Interviewer: We start from two sequences.

The target, a Zingiberales protein with a bifunctional inhibitor/lipid transfer/seed storage helical domain: MEFLRTAAMAILLLSMTFESGEAVCNMTQEGFDACKPSVTPPNPPPPSAACCKALANADLPCLCSYKNSPLLPALGIDPGLAMTLPPKCNLKLPANC

The starting nanobody: DVQLVESGGGSVQAGGSLRLSCAASGKTLSLFLFGWFRQAPGKEREGVAAGMSFFAPIYYADSVKGRFTVSLDNAENTVYLQMNSLKPEDTALYYCAADLRPRRGRRPGSGPFYWGQGTQVTVSS

Computed backbone of the complex, before any changes:
Amino acid sequence: MEFLRTAAMAILLLSMTFESGEAVCNMTQEGFDACKPSVTPPNPPPPSAACCKALANADLPCLCSYKNSPLLPALGIDPGLAMTLPPKCNLKLPANC
Amino acid sequence: DVQLVESGGGSVQAGGSLRLSCAASGKTLSLFLFGWFRQAPGKEREGVAAGMSFFAPIYYADSVKGRFTVSLDNAENTVYLQMNSLKPEDTALYYCAADLRPRRGRRPGSGPFYWGQGTQVTVSS
């Protein structure tokens, strides 16, 4: 039974990775999931290594363009915390962000 | 030009079901980021569900988890909201919102953001 669950998870992940060429701002689903705790009140933890790696590969100007989107709260993302995240990973925010 | 068109609203008794749809017009655009929102009279608009067209996870508000399900038809640029076990407190004007992208363009974040006109859902006891 554990083997079947492991195989099903692998198939699902492979399907997602094959479609990630259209990822939002070069952020994979795994990257969003890794960063989400650090942008969700209350008491967000510091960003994980997985989150920081995802942000380093991301198109930060593209992410910045969504800062005022009502979809952020609907996705469970606090926009203010989201803006603090790249500096915590030693990344620069784009100008005018 | 481009519009999001909601349909499927109406009146039902508590315990009933409704299925909302949100279709994007424009044959050169595709859904990218999307969400369902609702606003009851005298209350602030709240997010109900949101997701991305190419990732499996859908985020649901706690008040609707287990009762509401989002599905997507990428070929028709349509998002659905299946609402089961409806309660009077679900009464609201329901909106969809989406970030639409050109099918040919691959630049992230370049698509415009749109709101639908809303469709009324009324749940009576």

Where do they meet?

Designer: On a largely hydrophobic patch of target helices and loops. Binder F37, F113 and W115 gather around target P70, while L33 and D99 rest on target Y66. CDR2 covers target V24, Q29, F32, A74 and L75. Numbering is sequential along each chain, not an antibody scheme. All structures and binding effects here are computed, not observed.

Interviewer: Would G51R/Y59L make the binder better?

Designer: Probably not; it looks worse. In CDR2, G51 grazes target L75 and Y59 packs against it. The variant has no reliable pose, so crowding by arginine and loss of the ring are only guesses. The starting design remains our template, the best so far.

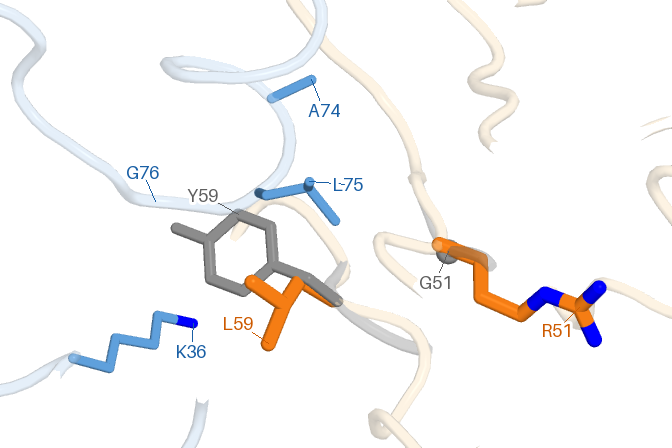
G51R/Y59L overlaid on the earlier pose near target K36, A74 and L75, with old side chains gray, new ones orange and target residues blue. Only one of the repeated predictions is pictured each time, with dashes for its possible hydrogen bonds; the description keeps to bonds found in a majority of the models.

Interviewer: Where does F32E/F113Y stand relative to the template?

Designer: Far ahead, by prediction. In CDR1, binder F32 only brushes target V24, whereas E32 packs against V24 and Y66 and hydrogen-bonds to Y66. In CDR3, the ring at 113 moves from target P70 and L71 to N68, S69 and P70. Both polar groups plausibly suit these surroundings, but the whole pose shifts too, bringing binder L33 onto target L75 and A56's backbone into a hydrogen bond with Q29. This becomes the template.

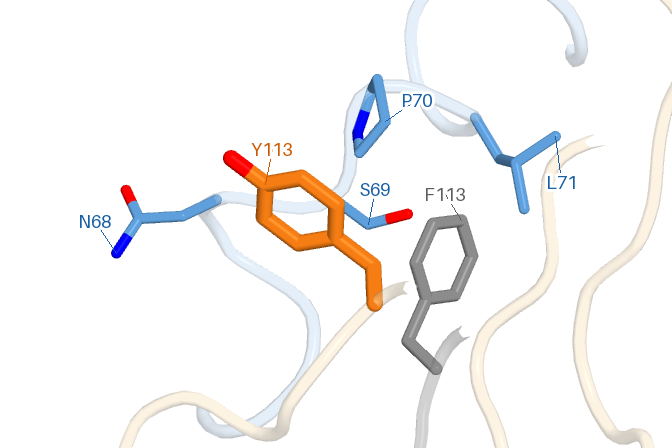
F113Y beside target N68, S69, P70 and L71.

Interviewer: How's binding affected by G51I/Y113H?

Designer: Very negatively, the prediction says, with no dependable pose. Isoleucine adds branching near target L75, and histidine offers a smaller ring to the N68–P70 loop. Either could be responsible.

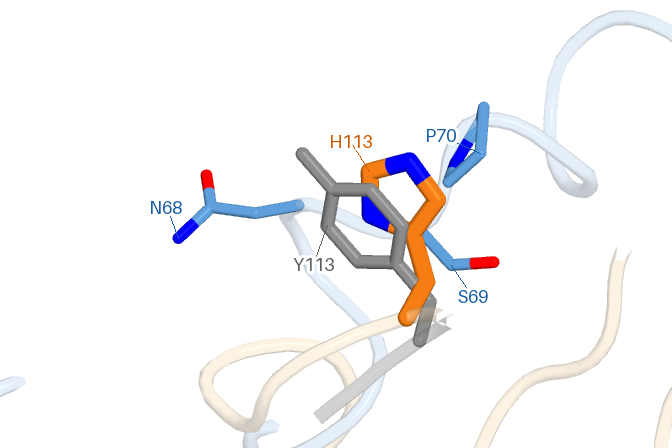
Y113H overlaid on the earlier pose near target N68, S69 and P70.

Interviewer: Classify G35Q/A97L as affinity-enhancing, affinity-reducing or neutral.

Designer: Predicted to be strongly affinity-reducing. G35 in CDR1 and A97 at the base of CDR3 both lightly touch target L71. The variant finds no convincing pose, perhaps because that space cannot take two larger side chains.

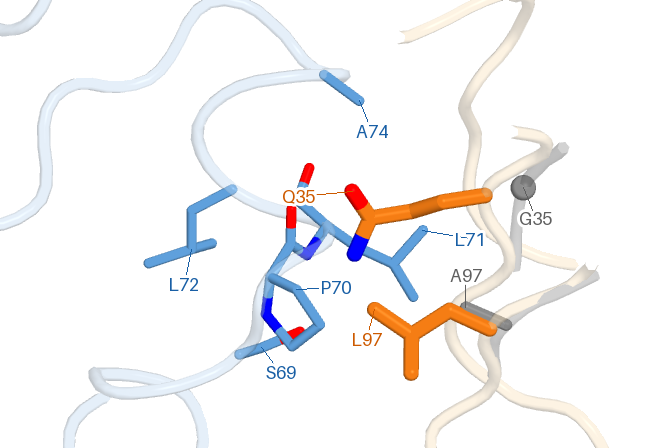
G35Q/A97L overlaid on the earlier pose near target P70, L71 and A74.

Interviewer: Would Y59W/S110H improve the binder?

Designer: Probably not; it looks much worse. Y59 lies against target K36 and L75, and CDR3's S110 skims S65. Both replacements are bulkier, but without a trustworthy pose the cause stays open.

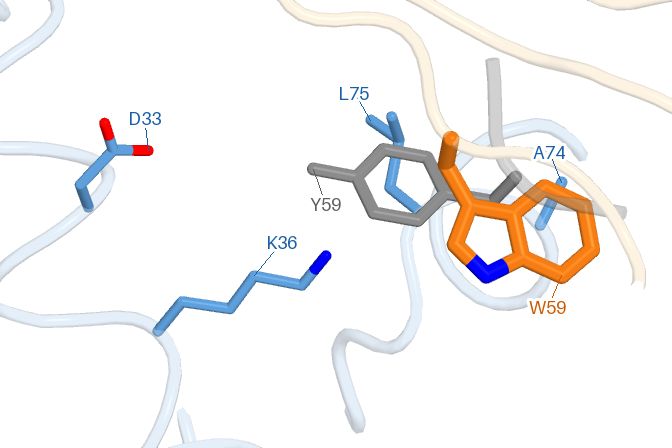
Y59W near target D33, K36, A74 and L75.

Interviewer: Where does G111A rank against the template?

Designer: Ahead, in the model. G111 in CDR3 hardly reaches target S65. Alanine packs against S65 and Y66 and forms a backbone-to-backbone hydrogen bond with S65. Its methyl probably fills a small gap while steadying the loop. With just one mutation the credit is clear, and it carries forward.

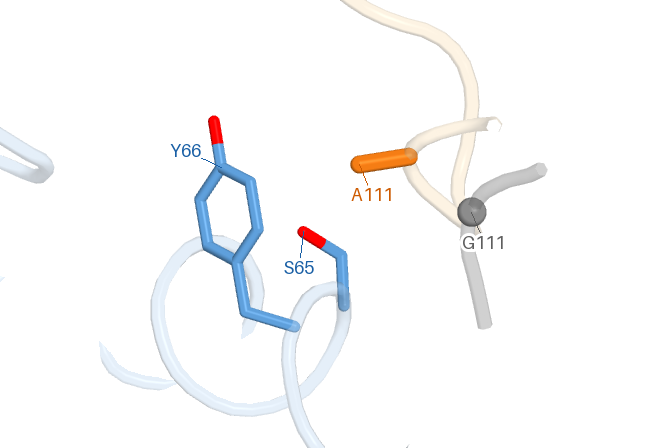
G111A beside target S65 and Y66.

Interviewer: What does F55Y/S110G do to binding?

Designer: It is predicted to weaken it. CDR2's F55 sits among target V24, T28, Q29 and F32. Tyrosine gains a hydrogen bond to D33 but leaves V24 and T28, while binder F54 moves from target E22 to V24 and F32. The new bond may not repay that rearrangement. Position 110 still grazes S65, though glycine could also loosen the loop.

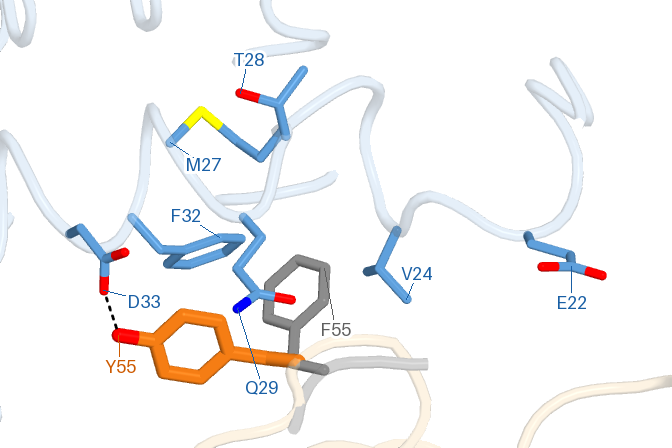
F55Y among target V24, T28, Q29, F32 and D33.

Interviewer: How would you classify A50L/S110E?

Designer: As sharply affinity-reducing, computationally. Leucine at CDR2 position 50 touches target A74 and L75, just as alanine does, and E110 gains a hydrogen bond to N68. But binder M52, F55 and P57 lose contact with target L75, V24 and Q29 respectively, while I58 gains F32 and L75. Leucine may be pushing CDR2 out of place, though the glutamate could contribute.

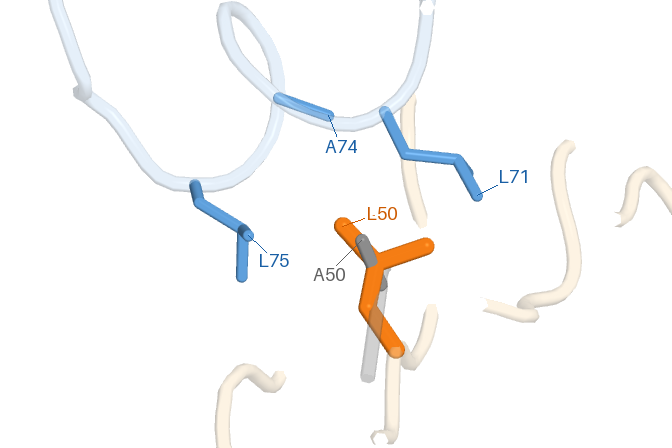
A50L beside target L71, A74 and L75.

Interviewer: Would G51A/Y113D make a better binder?

Designer: Probably not; it looks far worse, with no reliable pose. Alanine adds only a methyl near target L75, while aspartate replaces the ring on P70 with a short, charged group. Losing that cover seems costly, but even alanine may disturb a backbone that needs glycine.

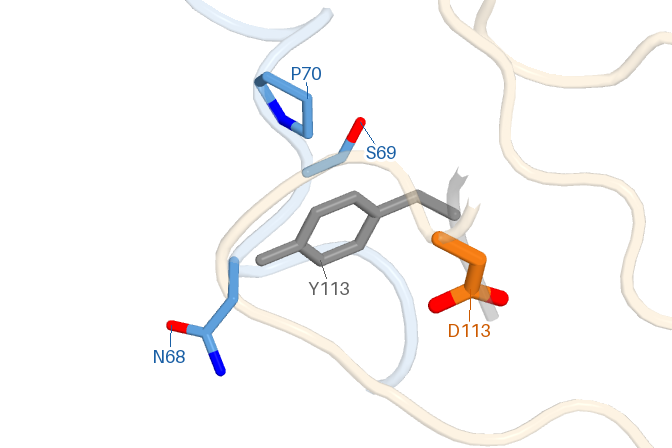
Y113D overlaid on the earlier pose near target N68, S69 and P70.

Interviewer: And where does D99N/R107S stand?

Designer: Level with the template in predicted binding. Both are in CDR3. N99 keeps aspartate's packing on target Y66 and its hydrogen bond to S69, suggesting that the charge is dispensable. S107 gives up arginine's hydrogen bond to Y66 and merely brushes C62, while binder Y113 gains contact with S69. The template stays.

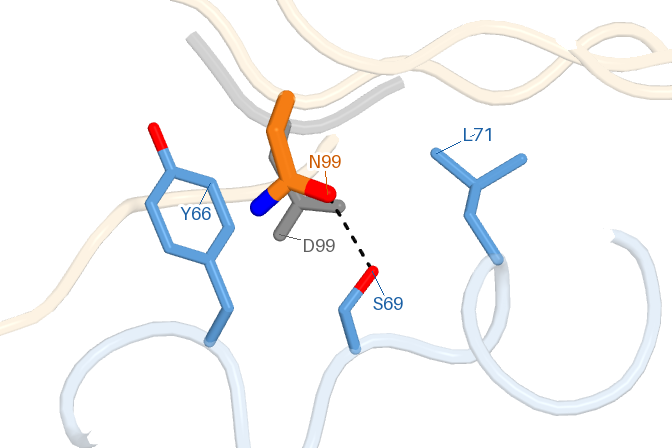
D99N beside target Y66, S69 and L71.

Interviewer: How is binding affected by E32I/F34R?

Designer: Very negatively, as modelled, and the pose is uncertain. Isoleucine cannot make E32's hydrogen bond to target Y66. Binder F34, also in CDR1, has little contact with L71 and may mainly support the nanobody's core, where arginine would fit poorly.

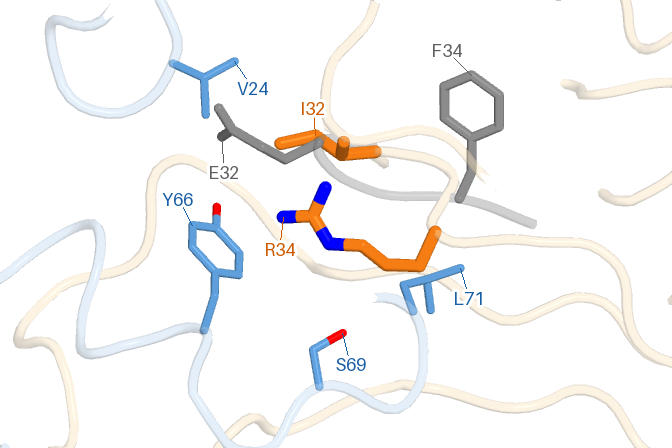
E32I/F34R overlaid on the earlier pose near target V24, Y66 and L71.

Interviewer: Which class does M52I/A56T fall into?

Designer: Affinity-enhancing, by prediction. In CDR2, I52 keeps methionine's contacts with target F32 and L75 using a less flexible side chain. T56 retains the backbone hydrogen bond to Q29 and adds another through its hydroxyl, although binder P57 leaves Q29. Either mutation could supply the gain, and both join the template.

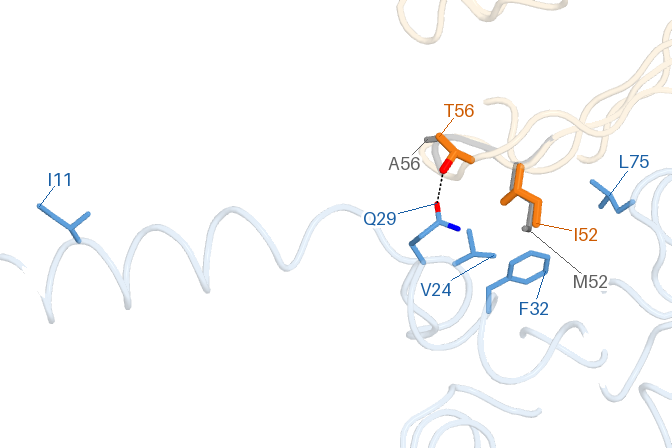
M52I/A56T near target V24, Q29, F32 and L75.

Interviewer: Would P108G/G109D help?

Designer: Probably not; it looks unchanged. Both CDR3 residues just skim target S65. G108 still does, and D109 also brushes C64, K67 and N96 without gripping any of them. The template is kept.

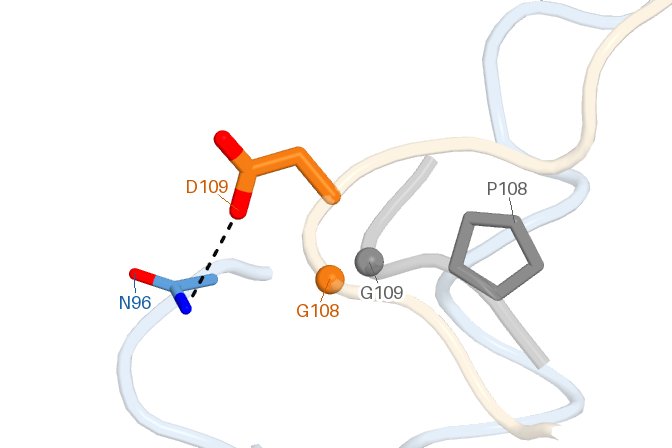
P108G/G109D near target N96, with the old binder overlaid on the new pose.

Interviewer: Where does P108G alone stand?

Designer: Level, according to the model. Position 108 loses its faint touch on target S65, and binder R107 stops packing against Y66. Neither seems essential, and proline stays.

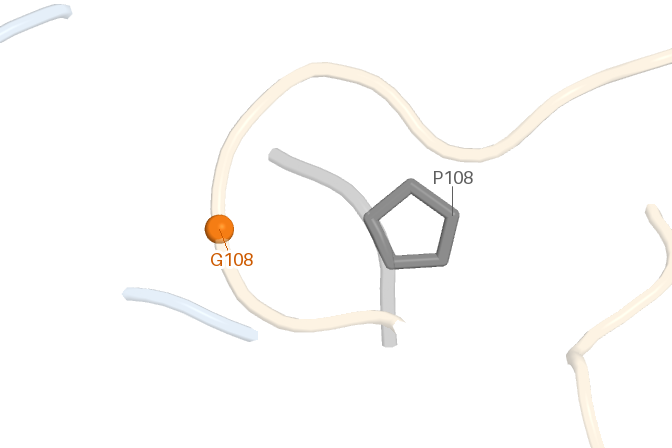
P108G with the old binder overlaid on the new pose and no target residue close enough to draw.

Interviewer: How does S30R/G109A affect binding?

Designer: Positively, in the prediction. S30 in CDR1 has no lasting target contact, but arginine reaches E22 and forms a salt bridge. A109 grazes S65 as glycine does. The charge pair is the more visible explanation, though alanine might stiffen CDR3. Both are carried forward.

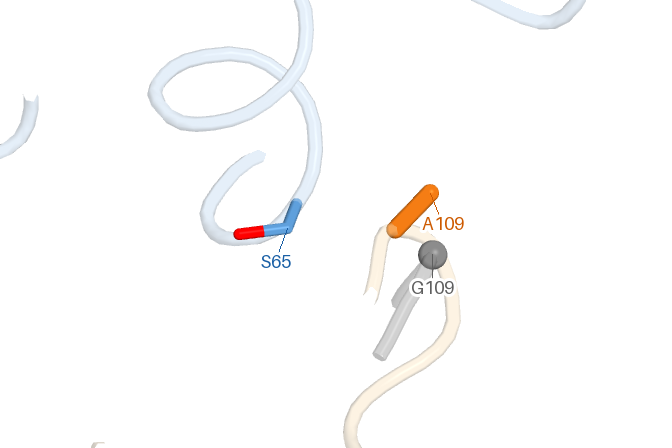
G109A beside target S65.

Interviewer: Classify G51R/Y113L.

Designer: Strongly affinity-reducing, as computed, with no credible pose. Arginine again puts bulk and charge near target L75, and leucine removes the ring lying against N68 and P70. Every substitution of G51 comes with another mutation, as does every replacement of Y113, so neither position can be blamed alone.

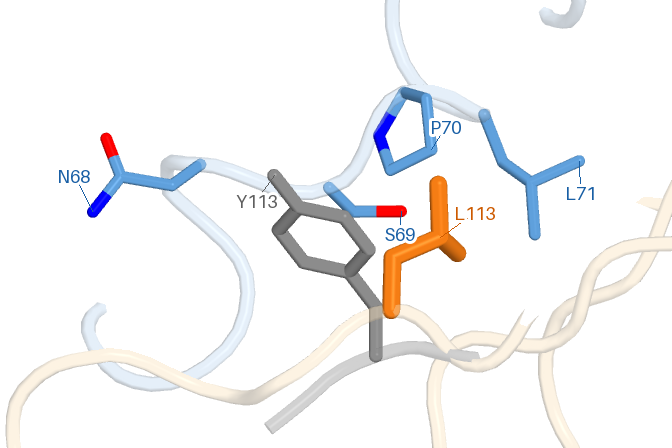
Y113L overlaid on the earlier pose near target N68, S69, P70 and L71.

Interviewer: Which design is best overall?

Designer: The one carrying S30R/F32E/M52I/A56T/G109A/G111A/F113Y. It is predicted to bind far better than the start, with a confidently modelled interface.

Its sequence: DVQLVESGGGSVQAGGSLRLSCAASGKTLRLELFGWFRQAPGKEREGVAAGISFFTPIYYADSVKGRFTVSLDNAENTVYLQMNSLKPEDTALYYCAADLRPRRGRRPASAPYYWGQGTQVTVSS

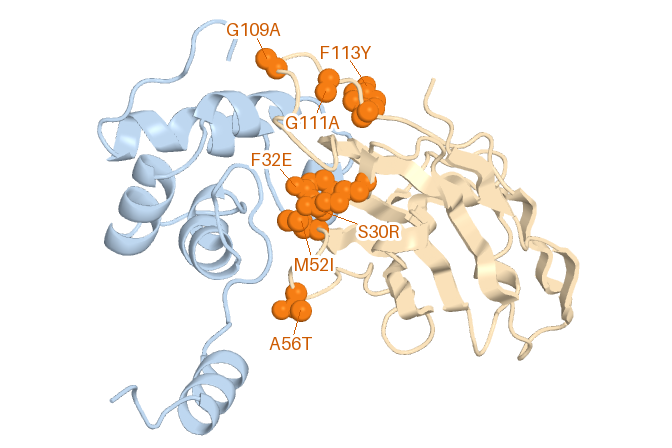
The final complex, with the target pale blue, the binder pale orange and side chains that differ from the start as orange spheres.

Interviewer: So what does this target want from a binder?

Designer: The predictions favor a close-fitting hydrophobic centre with polar partners around it. Binder L33, F37, A50 and I52 cover target L71, A74, L75 and F32 between them. F55 lies across target V24 to F32, Y59 against K36 and L75, and Y113 and W115 on P70.

Around these, they favor glutamate at 32 beside target Y66, threonine at 56 by Q29, aspartate or asparagine at 99 for S69, and alanine at 111 against S65. Binder R30 and R106 pair with target E22 and D59. Positions 107 to 109 look tolerant.

They argue against enlarging binder G35, A50, G51 or A97, putting charge at 34, or replacing F55, Y59, S110 or Y113, though all those warnings come from paired mutations. An extra hydrogen bond looks worthwhile when the surrounding packing largely survives.